Substitutions in a minibinder against a Bacillaceae NUDIX domain-containing protein

Target sequence: MDKWRGAAAICISEKNELLMVLQGKPGEKKTWTVPSGGVFEGESLEQCCMRETFEETGYLVHVTERLQTKRGRIGKTDIHVEYFSCIVTGGRMHIQDPDHLIHEIRWVSQKELNEWPLSFPEDQTFLNQMLTKKKEGVDRT

Starting binder sequence: MEFPNLDLTEAQLRMMEEVLDGKSSPEDVAEEMGITAEELERMVFLFREFFKRFRRSPSFRELLRRR

In silico complex, binder last:
Amino acid sequence: MDKWRGAAAICISEKNELLMVLQGKPGEKKTWTVPSGGVFEGESLEQCCMRETFEETGYLVHVTERLQTKRGRIGKTDIHVEYFSCIVTGGRMHIQDPDHLIHEIRWVSQKELNEWPLSFPEDQTFLNQMLTKKKEGVDRT
Amino acid sequence: MEFPNLDLTEAQLRMMEEVLDGKSSPEDVAEEMGITAEELERMVFLFREFFKRFRRSPSFRELLRRR
Repeated sequence: MDKWRGAAAICISEKNELLMVLQGKPGEKKTWTVPSGGVFEGESLEQCCMRETFEETGYLVHVTERLQTKRGRIGKTDIHVEYFSCIVTGGRMHIQDPDHLIHEIRWVSQKELNEWPLSFPEDQTFLNQMLTKKKEGVDRT
Repeated sequence: MEFPNLDLTEAQLRMMEEVLDGKSSPEDVAEEMGITAEELERMVFLFREFFKRFRRSPSFRELLRRR
């Protein structure tokens, strides 16, 4: 049975900006995505979320809640991605260089999110909902 | 939320493996599969993202340059 499981981090700042990375191989079109990646054997999805965020951005984060599941299939491989709400607890923004895949790390406004090319265009509506919900202050008074 | 499914036949999976391994021309594979170059580029990206075997495979533009 072929299954790919991974986690993606939704970090939204007090300025209502989303933590994103600009990725792509040299010479390839670069696209934006949230910190994400596949789970290692023996690793929880929350641990994966925190590890991938640190590896890709240099930030240490705390997972606060599970938000959404994305499911799909490529050939015979089932794909499951869990999206987690996270807050930054430490570390510092740092571009990782070993594979030359991460070119920029930014806190991205909702306007920019809707103007910039996404690695996973199917995420557009969900990410907008997260930024709209936070902006309206639905969370807490 | 929904990830776009790619329901591929065994032959199409083999064609994807061949292009990602540099053994087949991207143009020939796109024509044989009946898809645009842009659609094949997207599929190459997805294969590199979700299949460990192809994580280090060349990008679509690199594959085009090596024809």

All structures and effects on binding described here are computed predictions, not laboratory measurements.

1. E49N/R55E/P58E makes predicted binding much weaker than for the starting design. Binder Glu49 (helix 3), Arg55 (the following loop) and Pro58 (helix 4) only graze the target, and the variant has no reliable pose to compare. Arg55 lies near target Asp99, so reversing its charge may cause repulsion, although the three substitutions cannot be separated. The starting sequence remains the working design.

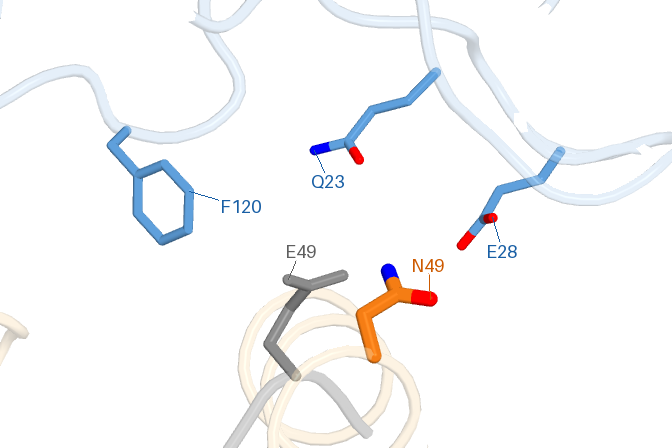
E49N overlaid on the earlier pose, with the old side chain gray, the new one orange, and target Gln23, Glu28 and Phe120 blue. Only one of the repeated predictions is pictured each time, with dashes for its possible hydrogen bonds; the description keeps to bonds found in a majority of the models.

2. E49N/S59E makes predicted binding stronger and becomes the working design. Where binder Glu49 had only marginal contacts, Asn49 rests against target Lys25 and hydrogen bonds to target Glu28, plausibly because an amide can donate a bond that a carboxylate cannot. In helix 4, Ser59 lay against those same target residues, whereas Glu59 meets target Asp2, a pairing of like charges that does not explain the gain. The pose also shifts: binder Phe3 trades target Ile74 for Arg71 and Val81, and binder Met1 and Asn5 lose hydrogen bonds to the target backbone.

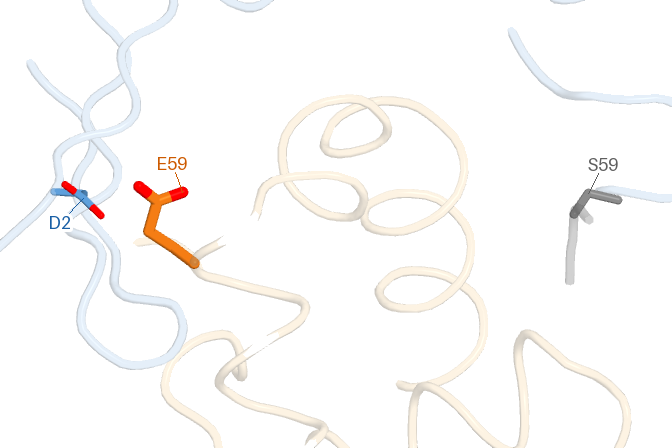
S59E beside target Asp2, with the old binder overlaid on the new pose.

3. E2D/E10D/F47L is predicted to destabilize the complex greatly. In the working design, Glu2 of the N-terminal loop skims target Lys70, Arg71 and Glu122, Glu10 of helix 1 has no lasting contact, and Phe47 of helix 3 leans on target Ile74. All three side chains shrink, but the variant cannot be placed with confidence, leaving the cause open.

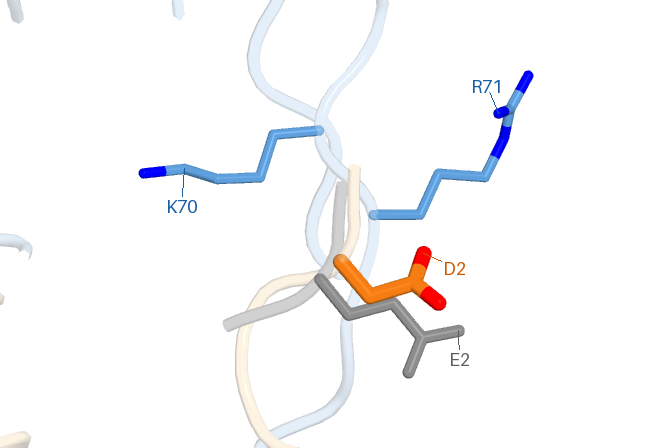
E2D with target Lys70 and Arg71.

4. With E10D/E32K/L63F, predicted binding is much weaker. Binder Glu10 and Glu32 (helix 2) have no steady partner on the target, and Leu63 (helix 4) only brushes target Gly75. No dependable pose emerges, and these sparse contacts do not explain the loss.

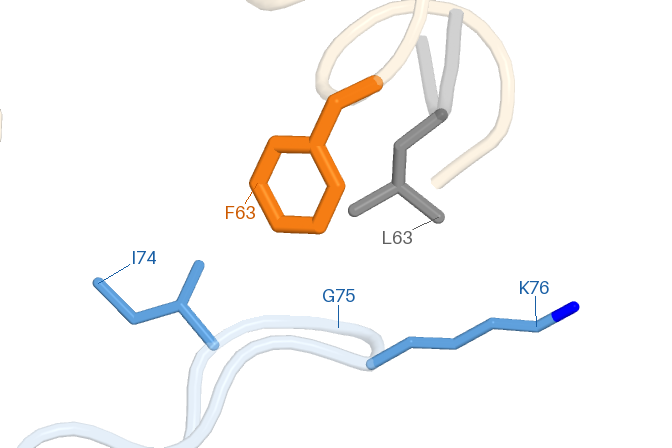
L63F overlaid on the earlier pose, near target Ile74, Gly75 and Lys76.

5. Predicted binding is far weaker with R55E/R66N. Neither binder Arg55 nor Arg66, at the end of helix 4, holds a persistent contact in the working design, and the variant's placement is uncertain. Removing both positive charges and adding a negative one may reduce longer-range attraction to the target's acidic patches.

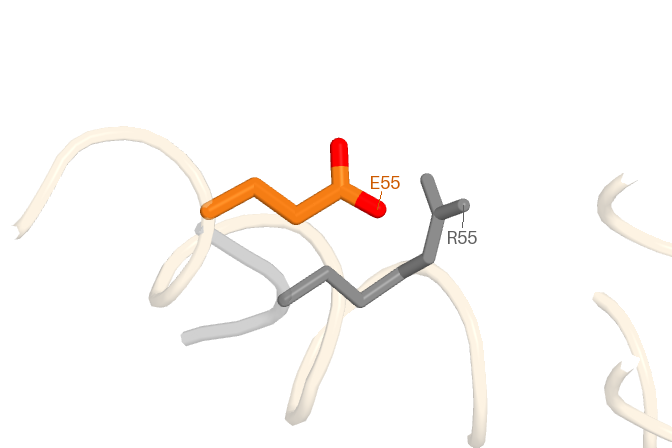
R55E overlaid on the earlier pose, with no target residue close enough to draw.

6. E2D/F50V is predicted to destabilize the complex severely. Binder Phe50, in helix 3, nestles among target Trp4, Ser36, Val81 and Phe120. Valine is also hydrophobic but would fill less of that space in the same pose. Because Glu2 is shortened too and no reliable pose results, the loss cannot be assigned to valine.

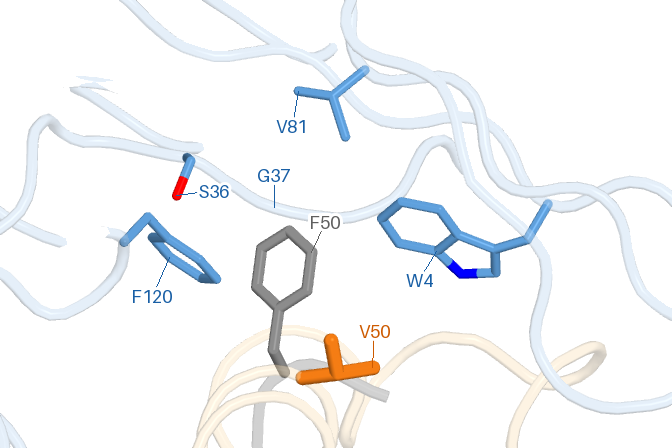
F50V among target Trp4, Ser36, Gly37, Val81 and Phe120.

7. The L6R/L63E design has much weaker predicted binding. Binder Leu6, in the N-terminal loop, lies against target Gly72, Ile74 and Ile79, while binder Leu63 is peripheral. The variant finds no convincing pose. A charged arginine probably suits the isoleucine surface poorly, though the new charge in helix 4 may contribute.

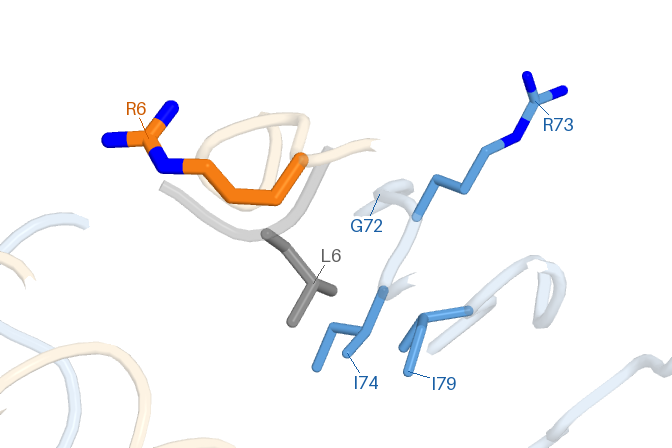
L6R with target Gly72, Arg73, Ile74 and Ile79.

8. For E2V/F47E, predicted binding is far weaker. Valine removes the binder's negative charge near target Lys70 and Arg71, and glutamate replaces the ring that covers target Ile74. Burying a carboxylate against a hydrocarbon side chain is generally costly, but without a trustworthy pose either change could be responsible.

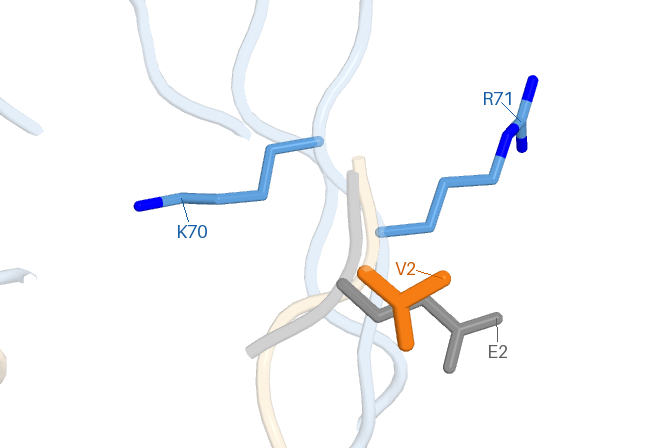
E2V with target Lys70 and Arg71.

9. D7P/F51L is predicted to destabilize the complex markedly. Binder Phe51, in helix 3, contacts target Trp4, Ile74 and Ile79, whereas binder Asp7 hardly reaches target Arg73. The new contacts cannot be established. Leucine may cover less of the hydrophobic patch, and proline may distort the N-terminal loop by restricting its backbone.

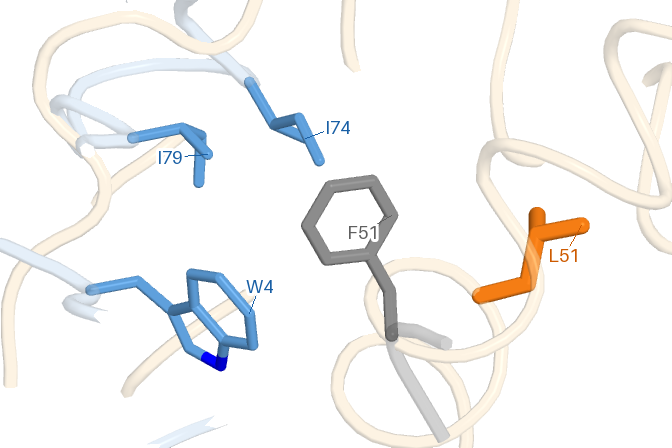
F51L overlaid on the earlier pose, with target Trp4, Ile74 and Ile79.

10. E32K/L63F/R66N gives much weaker predicted binding. Of these binder positions only Leu63 touches the target, faintly at Gly75, and the variant has no settled pose, so contacts offer no explanation. This design shares E32K/L63F with design 4 and R66N with design 5, but none of them isolates a substitution.

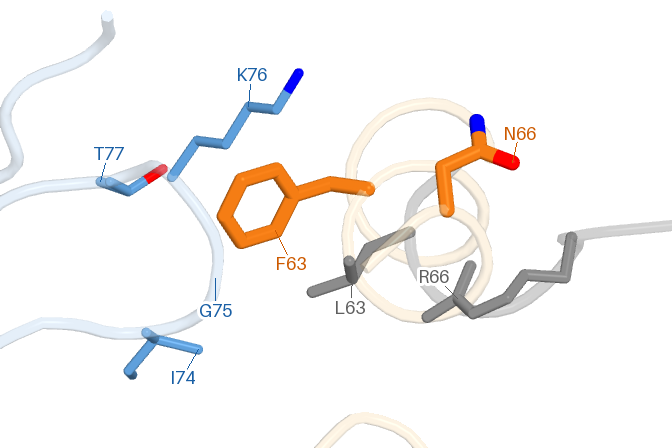
L63F/R66N overlaid on the earlier pose, near target Ile74, Gly75, Lys76 and Thr77.

11. With P4M/L6K, predicted binding is far weaker. In the binder's N-terminal loop, Pro4 rests on target Glu122 and Leu6 on the patch around target Ile74 and Ile79. The variant cannot be reliably positioned. As in design 7, a positive charge at position 6 may be a poor match for that nonpolar patch, and losing proline may also loosen the loop.

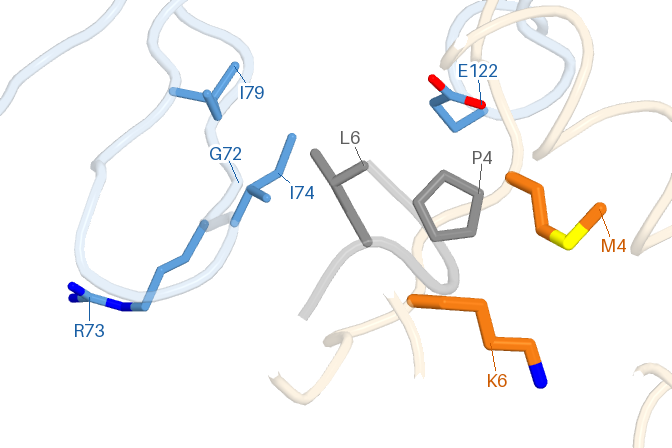
P4M/L6K overlaid on the earlier pose, with target Gly72, Arg73, Ile74, Ile79 and Glu122.

12. E38W/R42I is predicted to destabilize the complex greatly. Both positions lie in binder helix 3. Glu38 forms a salt bridge with target Lys29, which Trp38 replaces with packing against target Lys29, Thr31 and Pro117. Ile42 touches target Pro121, as Arg42 did. Elsewhere, binder Leu13 loses target Ile74 and binder Asn49 loses target Lys25. The added nonpolar surface apparently fails to repay the lost charge pair and packing.

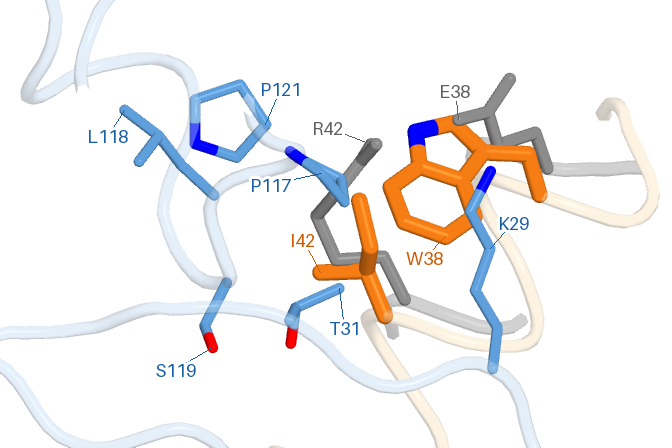
E38W/R42I with target Lys29, Thr31, Pro117 and Pro121.

13. Predicted binding is much weaker for E2D/F50L. Leucine keeps binder position 50 hydrophobic but removes the ring that meets target Trp4 and Phe120, and no credible pose results. E2D also occurs in designs 3 and 6, which casts suspicion on it despite the faint contacts of binder Glu2.

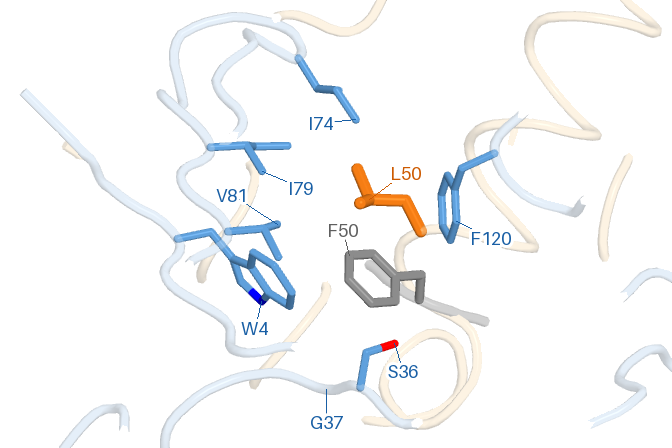
F50L among target Trp4, Ser36, Ile74, Ile79, Val81 and Phe120.

14. F50Y/E59R leaves predicted binding far weaker. Tyrosine adds a hydroxyl to a binder ring in largely nonpolar surroundings, where it may lack a hydrogen-bond partner. Arg59 might be expected to suit target Asp2 better than Glu59 does, so local charge does not account for the result. The pose is too uncertain to check either idea.

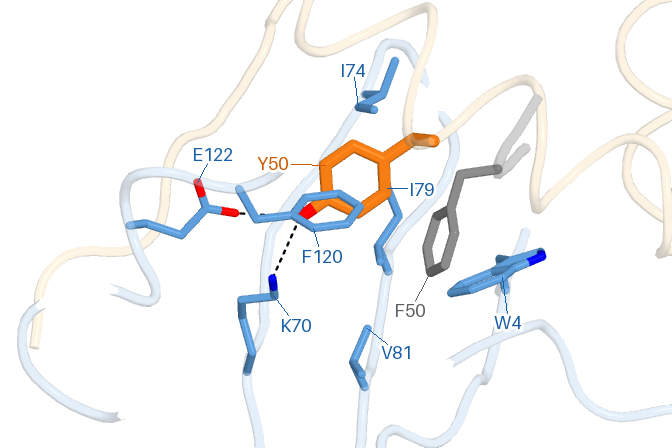
F50Y with target Trp4, Lys70, Ile74, Ile79, Val81, Phe120 and Glu122.

15. F47L/F50V/L63F is predicted to stabilize the complex and joins E49N/S59E in the working design. Binder Leu47 keeps the contact with target Ile74. Val50 retains target Trp4 and gains Ile74, giving up Ser36, Val81 and Phe120. Phe63 reaches target Trp4, whereas Leu63 only skirted Gly75. As the pose shifts, binder Asn5 hydrogen bonds to the backbone of target Arg73, and the backbone of binder Leu6 pairs with target Arg73 and Gly75, although binder Phe3 and Leu13 lose packing. Each substitution has already appeared in a design with much weaker predicted binding, so context evidently matters. The smaller helix 3 side chains may let the binder settle where Phe63 can meet the target's tryptophan.

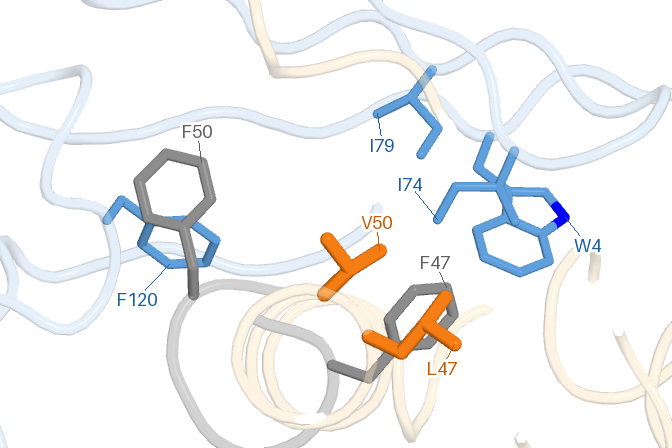
F47L/F50V with target Trp4, Ile74, Ile79 and Phe120, the old binder overlaid on the new pose.

16. With N5D/N49A/V50L, predicted binding is essentially unchanged, and the working design is kept. Binder Asp5 and Ala49 lose the asparagines' hydrogen bonds to the backbones of target Arg73 and Ser119, respectively, though Ala49 still lies against target Ser119 and Phe120. Leu50 contacts target Ile79 and Phe120 in place of Trp4 and Ile74. Binder Phe3 and Leu46 also gain target Phe120, while binder Arg53 loses its backbone bond to target Gly38. Added hydrophobic packing may offset the lost hydrogen bonds.

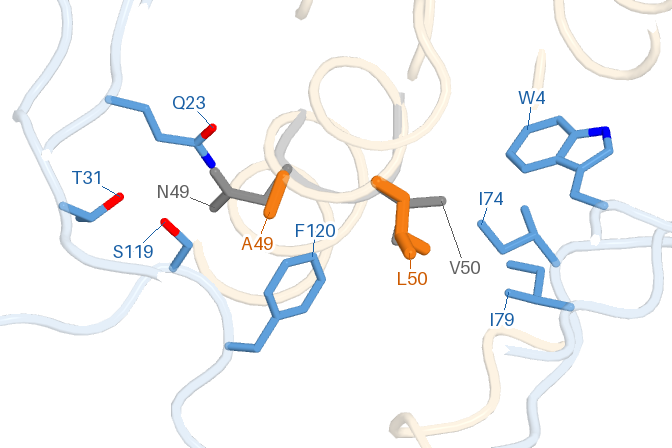
N49A/V50L with target Trp4, Ile74, Ile79, Ser119 and Phe120.

The best design overall is design 15, which carries F47L/E49N/F50V/S59E/L63F. Its predicted binding is much stronger than that of the starting design, and its interface is modelled with confidence.

Final binder sequence: MEFPNLDLTEAQLRMMEEVLDGKSSPEDVAEEMGITAEELERMVFLLRNVFKRFRRSPEFREFLRRR

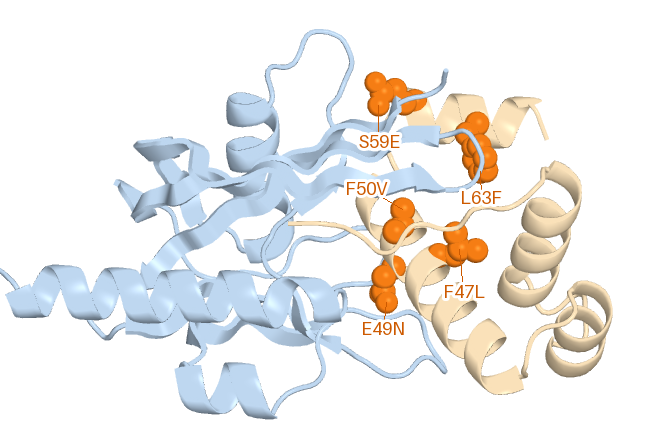
The whole final complex, with the target pale blue, the binder pale orange and the side chains that differ from the start as orange spheres.

The predictions favor a binder whose N-terminal loop pairs its backbone with target Arg71, Arg73 and Gly75 and carries hydrophobic side chains at positions 1, 3 and 6. They also favor nonpolar coverage of target Trp4, Ile74 and Ile79. Binder Leu47 and Val50 supply compact aliphatic groups there, while Phe51, Phe54, Phe60 and Phe63 gather aromatic rings around the tryptophan. Position 49 appears to suit a neutral side chain beside target Ser119 and Phe120.

Around this core, the modelled interface pairs positive binder residues with target acids: Arg48 and Lys52 with Glu28, Arg55 with Asp97 and Asp99, Arg56 with Glu55, and Arg66 with Asp2.

The predictions argue against charged residues at binder positions 6 and 47, reversing the charge of Arg55, replacing Glu2, or making both Glu38 and Arg42 hydrophobic. Each of these cautions is inferred from combined substitutions, and a side chain's value can change with its neighbors and the pose.